Our target is a predicted kinase from Alphaproteobacteria: MGYLGGPQILLASEPSNADPAHVTTLYLLCGKIAAGKSTLARRLAVRPATLLISEDHWMSNLFLDELHTIGDYADLSARLRAAMGPHVVDILRTGLSVVLDFPANTVEYRNWMRSLVDQARVAHELHFLDVPDMICKQRLRERNANGKHPFEVSEAVYDLFTSYFVPPGPTEDFNVVVHAAGIQQSEV

Our starting design is an 86-residue minibinder: MSEEYRKLSREERMELMSRGLYKMALRLIANGISRSDAMNVMLRLYIKSGFLSKEAQVRILDLIEKALNDPENFDKFFEELVRVIQ

Here is the predicted structure of the unmutated complex.
């Protein structure tokens, strides 16, 4: 199933530097608040020759002191995608799989992700964590019960966030892997 | 509604909107919403608000101010803000 990157990427044999059964794959994640996306992303990234790339980590590490407005986030996030997109394609072309932990919850973001698949000419899997709202809300309630702040995120706020969620549609032509129960571990 | 917000240009209202929604996103993140989810929702609200009338934008700015200055009623003001935008 492939192997870890690093110096072996630079020495990539022809054809791939992974074992013959390895299929270079772009892994995408779609799911509601508390569905388990980050947990699944980390599990997928344990696979040989698989790298995790996380929007939240890159935005935080590169731009912590530059984010003061939603406009800042929008601009810097778009610039991050423009810079990272070609690198993701290059990584995939060397035979390494990528878990792209960017929000795949809207058609617009999935269109960008499709463009990476098309450019790299690799396999893809869109992991859709189709977890019932009741379970997601229970997980959110458990996080809220930890009492970190004077207010907690209500179920009404969850419903708002969910109203902007667009599940993968049949016309989008993704290879969708559905996780009906999702990943059970808590998210933060 | 605040008379101050009515005096602002559209660009000035949208700048204040962007700053205010970012601070609201930070409050959601502090209470367990992922950064990407909070920022993406607030971005969508920011974009939608740009297509609204001046009066709606003024109402939204007033609601943002109330939410940020009264954290115990944050959800109440946030829900009302969403209703104005939707």
């Amino acid at each position: 199933m492939g192997y870890l990157g690093g110096p072996q990427i630079l020495l990539a044999s022809e054809p791939s530097n992974a074992d013959p059964a390895h299929v270079t794959t772009l892994y995408l994640l779609c799911g509601k608040i508390a569905a388990g996306k980050s947990t699944l992303a980390r599990r997928l990234a344990v696979r040989p020759a698989t790298l995790l790339i996380s929007e939240d980590h890159w935005m935080s590490n590169l731009f912590l002191d530059e984010l003061h407005t939603i406009g800042d986030y929008a601009d810097l996030s778009a610039r991050l995608r423009a810079a990272m997109g070609p690198h993701v394609v290059d990584i995939l072309r060397t035979g390494l799989s990528v878990v792209l932990d960017f929000p795949a919850n809207t058609v617009e973001y999935r269109n960008w992700m499709r463009s990476l698949v098309d450019q790299a000419r690799v396999a893809h899997e869109l992991h859709f964590l189709d977890v019932p709202d009741m379970i997601c809300k229970q997980r959110l309630r458990e996080r809220n019960a930890n009492g970190k702040h004077p207010f907690e995120v209500s179920e009404a706020v969850y419903d708002l966030f969910t109203s902007y969620f667009v599940p993968p549609g049949p016309t989008e032509d993704f290879n969708v892997v559905v996780h009906a129960a999702g990943i059970q571990q808590s998210e933060v | 509604m605040s008379e101050e917000y009515r005096k602002l240009s559209r660009e000035e209202r949208m700048e204040l909107m962007s700053r205010g929604l970012y601070k609201m996103a930070l409050r959601l993140i502090a209470n367990g919403i992922s950064r990407s989810d909070a920022m993406n929702v607030m971005l969508r609200l920011y974009i939608k608000s740009g297509f609204l009338s001046k009066e709606a934008q003024v109402r939204i700015l007033d609601l943002i101010e109330k939410a940020l200055n009264d954290p115990e009623n944050f959800d109440k003001f946030f829900e009302e803000l969403v209703r104005v935008i939707q």

Let's begin with the site. On one side, the binder's second and third helices meet the target's stretch from Leu67 to Ala74. On the other, those helices, the loop between them and the fifth helix cover a largely hydrophobic target surface that includes Phe151, Val153, Val157, Leu160, Phe161 and Tyr164. Nothing here is measured: every structure and outcome is a computed prediction. We compare each variant with the best design so far, which we call the parent sequence.

## Arg44Pro

Arg44Pro greatly weakens predicted binding. The arginine sits in the binder's third helix and rests against target Tyr164. With proline, the model finds no reliable placement for the binder. Proline lacks both arginine's reach and the backbone NH that a helix uses, so it may cost a contact and distort the helix.

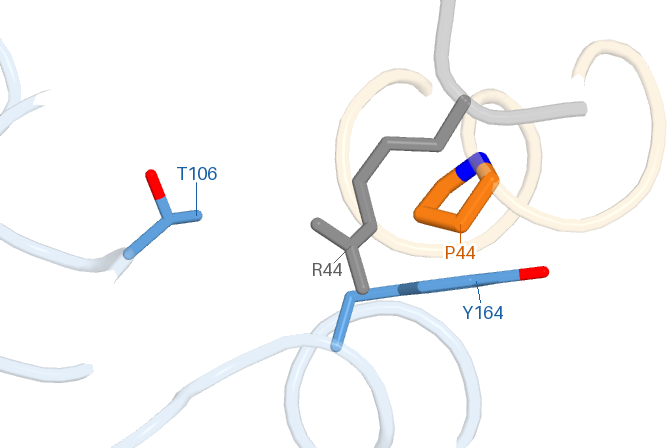
Arg44Pro near target Thr106 and Tyr164, with the old side chain gray, the new one orange and target residues blue. Here and below, any dashes link polar atoms that lie close in one sampled model; the text follows the consensus of the predictions, so the two can differ.

## Asp75Asn

In the modelled complex, the Asp75Asn variant binds more favorably than the parent sequence. The aspartate, in the fifth helix, hydrogen-bonds to the side chain and backbone of target Ser154. Asparagine bonds instead to the backbone of target Glu152. Its amide can donate a hydrogen bond, and shedding a negative charge near a glutamate may also help. We carry this mutation forward.

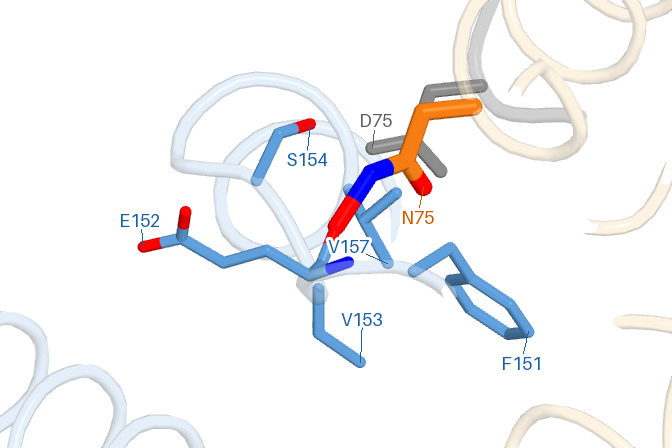
Asp75Asn among target Phe151, Glu152, Val153, Ser154 and Val157.

## Arg44Leu

Applied to this binder, Arg44Leu is predicted to be roughly neutral for binding. Leucine lies against target Tyr164 as arginine does, though binder Ser36 loses contact with target Pro103. This suggests that arginine's hydrocarbon stem matters more here than its charge. The parent sequence keeps arginine.

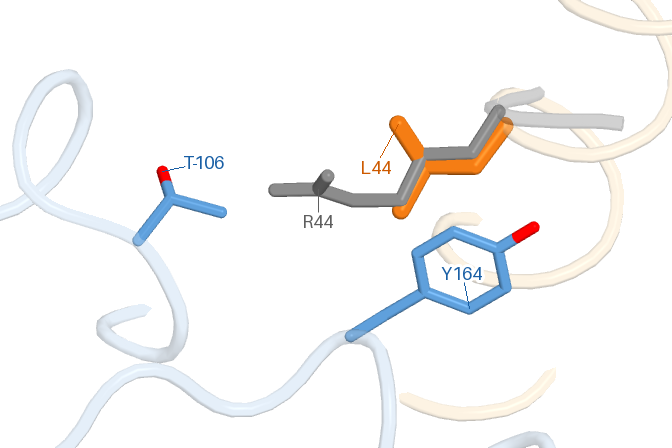
Arg44Leu beside target Thr106 and Tyr164.

## Ile33Phe+Ala38Asn

With Ile33Phe+Ala38Asn present, the binder's hold is expected to loosen sharply. In the parent sequence, loop residue Ile33 nestles against target Val153 and Phe161, while Ala38 in the third helix grazes that same phenylalanine. The variant has no convincing fit. A ring may crowd this hydrophobic patch, or an amide may be too polar for it; we cannot separate the two.

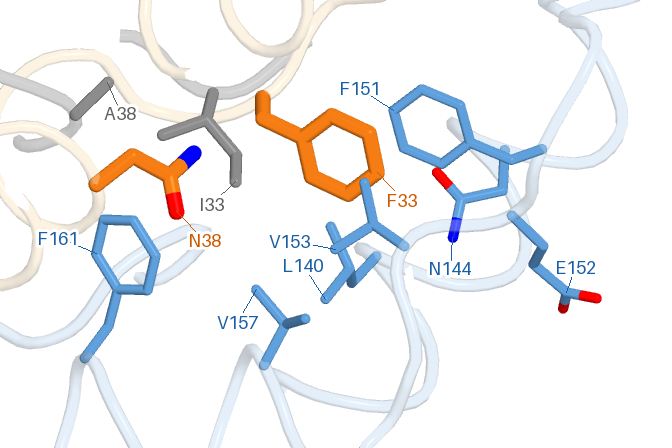
Ile33Phe+Ala38Asn with target residues including Phe151, Val153, Val157 and Phe161.

## Pro71Met+Val82Ser

When Pro71Met+Val82Ser is made, predicted affinity falls steeply. The binder's loop residue Pro71 touches target Pro150, and its fifth-helix Val82 meets target Leu160. After the change, the binder's position is uncertain. Losing the proline's stiffness, the valine's nonpolar contact or both could be responsible.

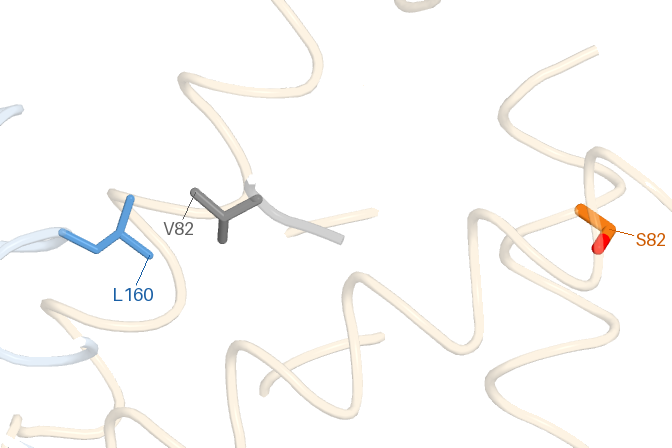
Val82Ser beside target Leu160.

## Glu72Arg

From what the model says, Glu72Arg likely diminishes binding a great deal. This loop glutamate only brushes target Pro150. Arginine finds no lasting partner, and the binder sits differently on the target. Reversing the charge might disturb the loop, but so faint a contact does not explain the loss.

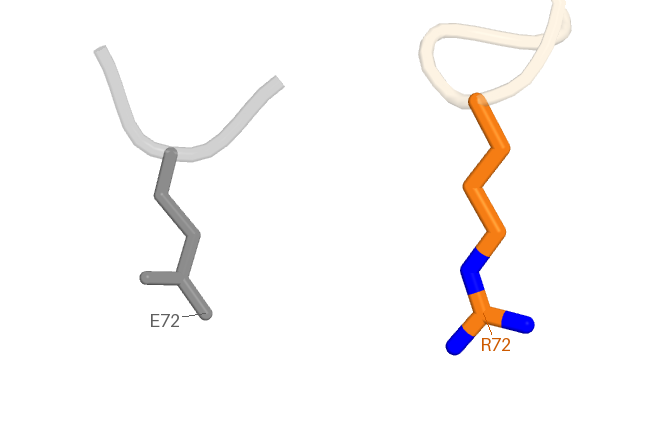
Glu72Arg, with no target residue close enough to draw.

## Ala30Gly

Ala30Gly severely weakens computed binding. Ala30, in the second helix, makes a backbone hydrogen bond to target His149 in the starting design, but has no consistent contact in the current parent sequence. With glycine, the complex is poorly defined. Contacts offer no explanation, although glycine's flexibility could destabilize the helix.

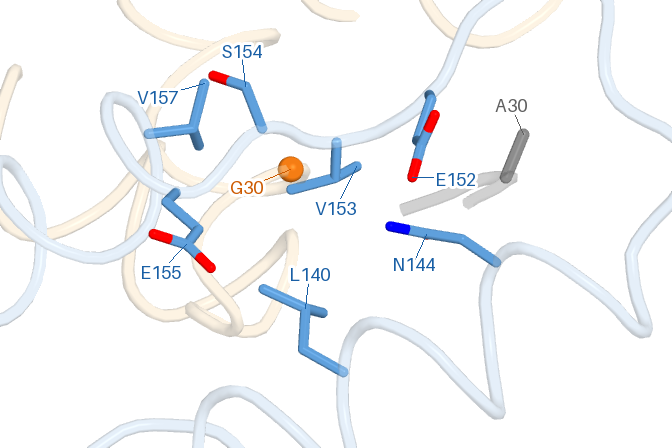
Ala30Gly with target residues including Leu140, Asn144, Glu152 and Val153.

## Glu72Asp

In the computed complex, the Glu72Asp variant binds far less favorably than the parent sequence. We keep the charge and shorten a side chain that hardly reaches target Pro150, yet the binder can no longer be placed with confidence. Since arginine also fares badly, charge alone seems not to explain this position.

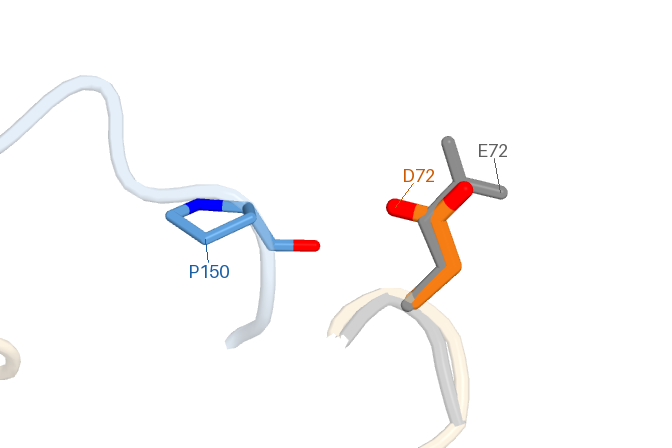
Glu72Asp near target Pro150.

## Leu43Met

For this binder, Leu43Met is predicted to make little difference to binding. From the third helix, either side chain lies against target Ile70 and Ala74, as we might expect of two similarly sized hydrophobic residues. Elsewhere, binder Leu21 gains contact with target Ile70, and binder Arg35 forms a salt bridge with target Asp56. There is no clear net benefit, so leucine stays.

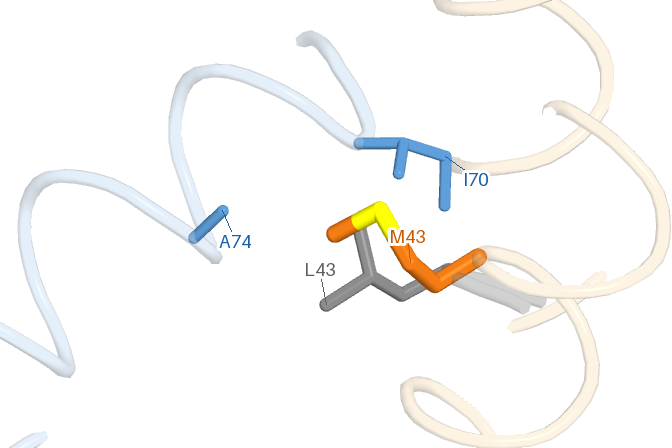
Leu43Met beside target Ile70 and Ala74.

## Arg19Trp+Pro71Val

Once Arg19Trp+Pro71Val is present, the predicted grip on the target becomes much looser. The parent sequence sets Arg19, in its second helix, against target Thr69, and its Pro71 against target Pro150. The variant yields no trustworthy arrangement. Tryptophan may be too bulky. Losing Pro71 is again a suspect, but neither pair isolates it.

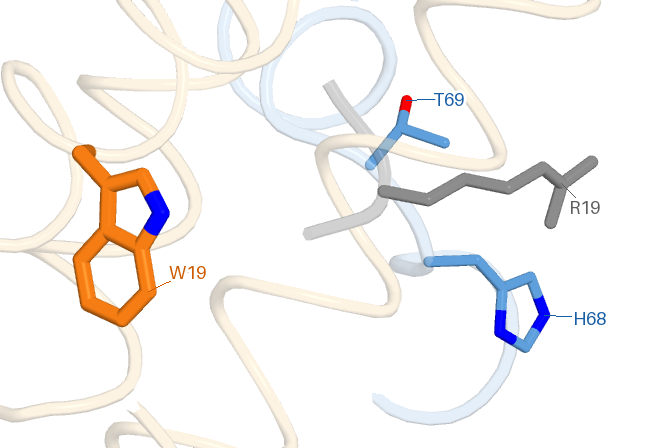
Arg19Trp near target His68 and Thr69.

## Arg44Gln

With Arg44Gln, modelled affinity drops a long way. Arginine's contact with target Tyr164 gives way to an uncertain complex. Glutamine is comfortable in helices, so a broken helix is an unlikely cause. Given that leucine is tolerated, we can infer that glutamine may offer the ring too little hydrocarbon surface.

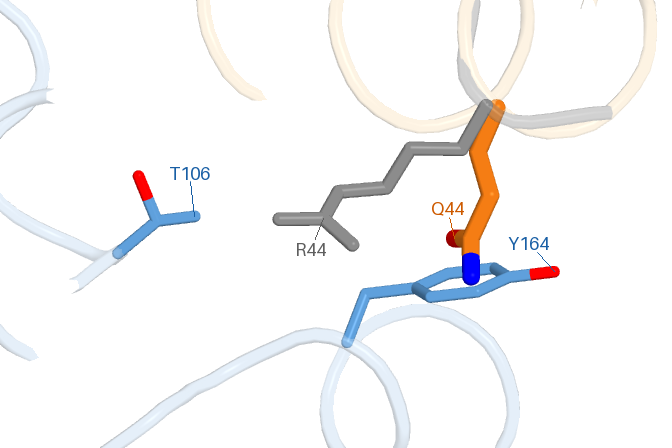
Arg44Gln near target Thr106 and Tyr164.

## Asp37Asn+Gln86Asn

According to the model, Asp37Asn+Gln86Asn likely reduces binding substantially. Binder Asp37, in the third helix, touches target Ile33 and Phe161 and forms a salt bridge with target Lys37. The binder's terminal Gln86 hydrogen-bonds to target Tyr164.

In the variant the binder shifts: its Asn37 bonds to the backbone of target Leu62, and its Asn86 has no regular partner. Removing the salt bridge's charge is a plausible cause, but so is shortening the terminal side chain.

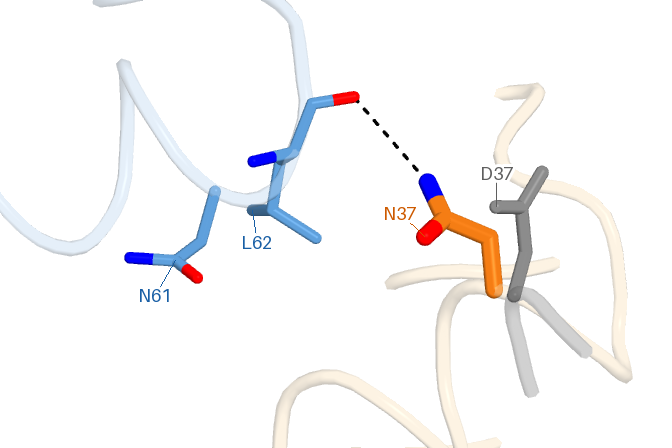
Asp37Asn with target Asn61 and Leu62.

## Tyr22Gln+Phe74Val

Tyr22Gln+Phe74Val weakens predicted binding by a wide margin. Tyr22, in the binder's second helix, lies along target Leu67 through Ile70 and hydrogen-bonds to that leucine's backbone. Phe74, in the fifth helix, meets target Phe151. Without these rings, no dependable fit emerges, perhaps because smaller side chains leave gaps on both sides of the site. Their separate shares are unknown.

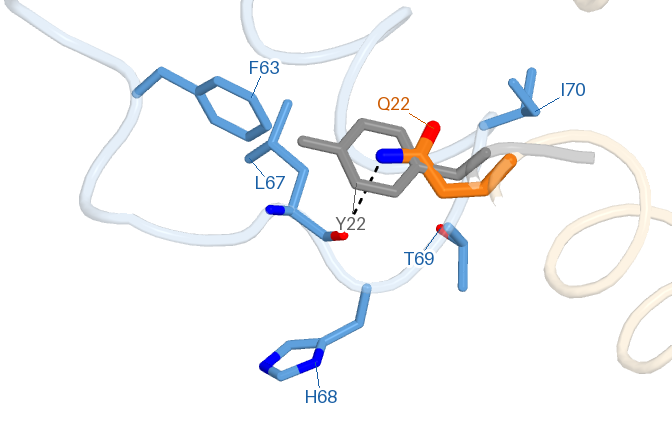
Tyr22Gln with target Phe63, Leu67, His68, Thr69 and Ile70.

## Ile33His+Leu45Lys

Modelled with the target, the Ile33His+Leu45Lys variant binds much less favorably than the parent sequence. Binder Ile33 contacts target Val153 and Phe161, and Leu45 in the third helix contacts target Tyr164. The variant's placement is unresolved. Both mutations put polar groups where hydrocarbon meets the target, so either might do the damage.

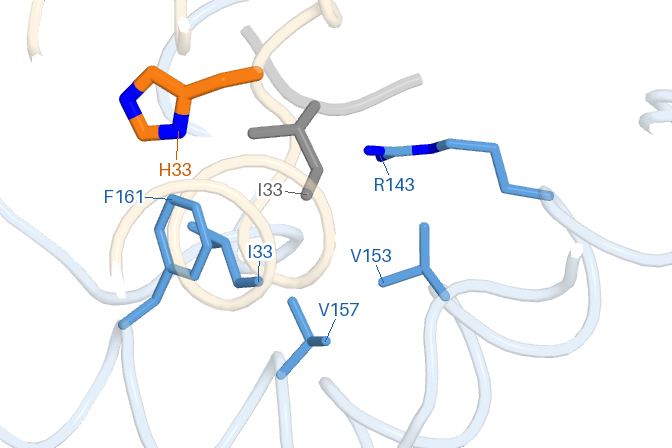
Binder Ile33His among target Ile33, Arg143, Val153, Val157 and Phe161.

## Arg44His+Leu45Asn

Applied together, Arg44His+Leu45Asn is predicted to be highly detrimental to binding. Both original residues lean on target Tyr164. The variant docks differently, with its His44 skimming target Asn61 and its Asn45 touching and hydrogen-bonding to target Trp58. This fits a need for aliphatic surface beside target Tyr164, without telling us which mutation matters more.

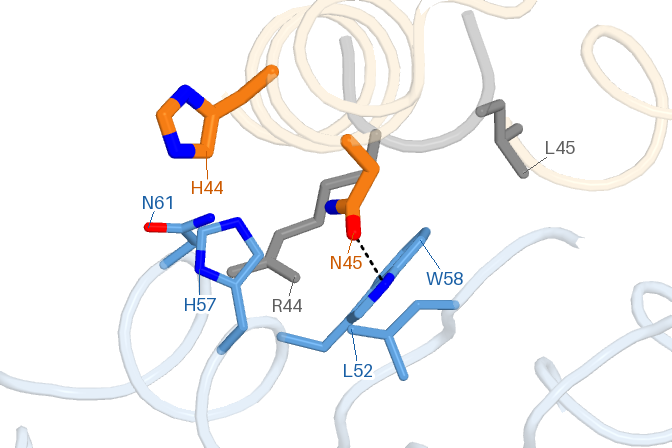
Arg44His+Leu45Asn with target Leu52, His57, Trp58 and Asn61.

## Leu21Met

With Leu21Met in place, the binder's hold is expected to slacken greatly. Leu21, in the second helix, makes only glancing contact with target Ile70, yet methionine leaves the model unsure where the binder goes. The contacts do not account for this; perhaps the branched leucine supports the binder's own fold.

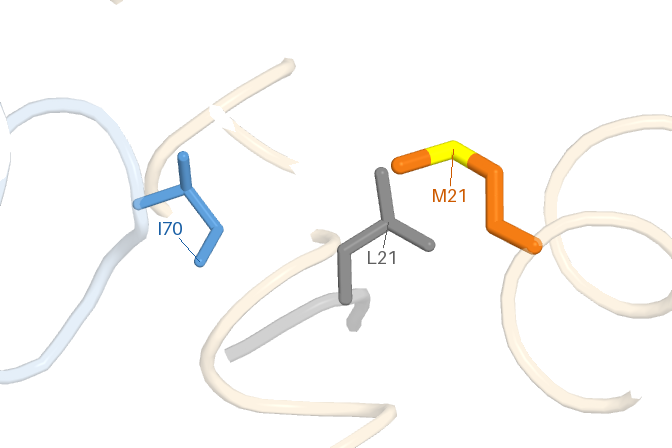
Leu21Met near target Ile70.

## Gly50Glu+Phe51Tyr

When Gly50Glu+Phe51Tyr is made, predicted affinity climbs. Neither third-helix position keeps contact with the target, before or after. Earlier in that helix, however, Asn40 gains hydrogen bonds to target Tyr73 and Tyr109 and settles against the latter, while binder Ser36 loses contact with target Pro103.

The effect therefore looks indirect. Replacing glycine may steady the helix, but we cannot credit either mutation alone. We keep both.

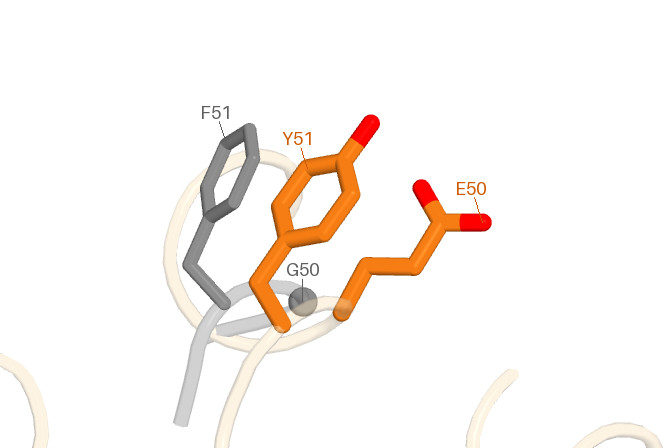
Gly50Glu+Phe51Tyr, with no target residue close enough to draw.

## What this target wants

Our best design carries Gly50Glu+Phe51Tyr+Asp75Asn. It is predicted to bind far better than the starting design, and its interface is modelled with confidence.

Here is its sequence: MSEEYRKLSREERMELMSRGLYKMALRLIANGISRSDAMNVMLRLYIKSEYLSKEAQVRILDLIEKALNDPENFNKFFEELVRVIQ

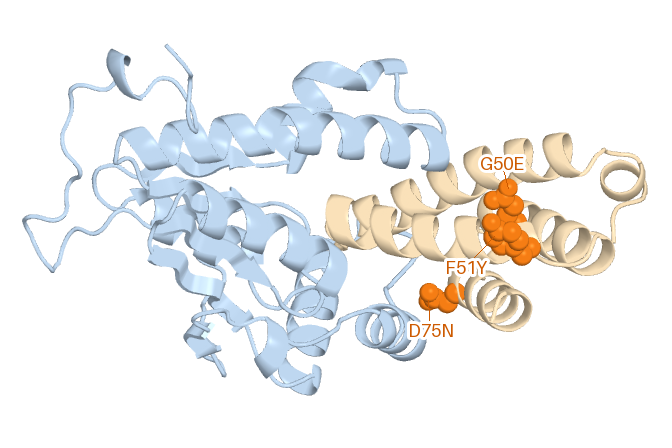
The whole final complex, with the target pale blue, the binder pale orange and the side chains changed by Gly50Glu+Phe51Tyr+Asp75Asn as orange spheres.

The predictions favor nonpolar coverage on both sides of the site. Around target Ile70, the binder offers aromatic Tyr22 and Tyr46, with Met42 and Leu43. Across the site, binder Leu28, Ile33 and Val41 cover target Phe161, binder Phe74 meets target Phe151, and binder Phe78 and Val82 cover target Leu160. Beside target Tyr164, position 44 appears to need an aliphatic stretch, which arginine or leucine supplies. Most of these roles are read from structures or paired mutations, so they remain tentative.

Among polar contacts, the predictions prefer a neutral amide to an acid at binder position 75, facing the backbone of target Glu152. The best design also pairs its acidic Asp37 with target Lys37, its Asn40 with target Tyr73 and Tyr109, its Gln86 with target Tyr164, and its Ser18 with the target backbone at Ile70 and Gly71.

What should we avoid? The predictions disfavor proline or glutamine at binder position 44, and paired mutations that shrink hydrophobic contacts or make them polar. They also favor keeping binder Leu21, Ala30, Glu72 and possibly Pro71, along with the Glu50 and Tyr51 pair. A residue that scarcely touches this target is not necessarily free to change.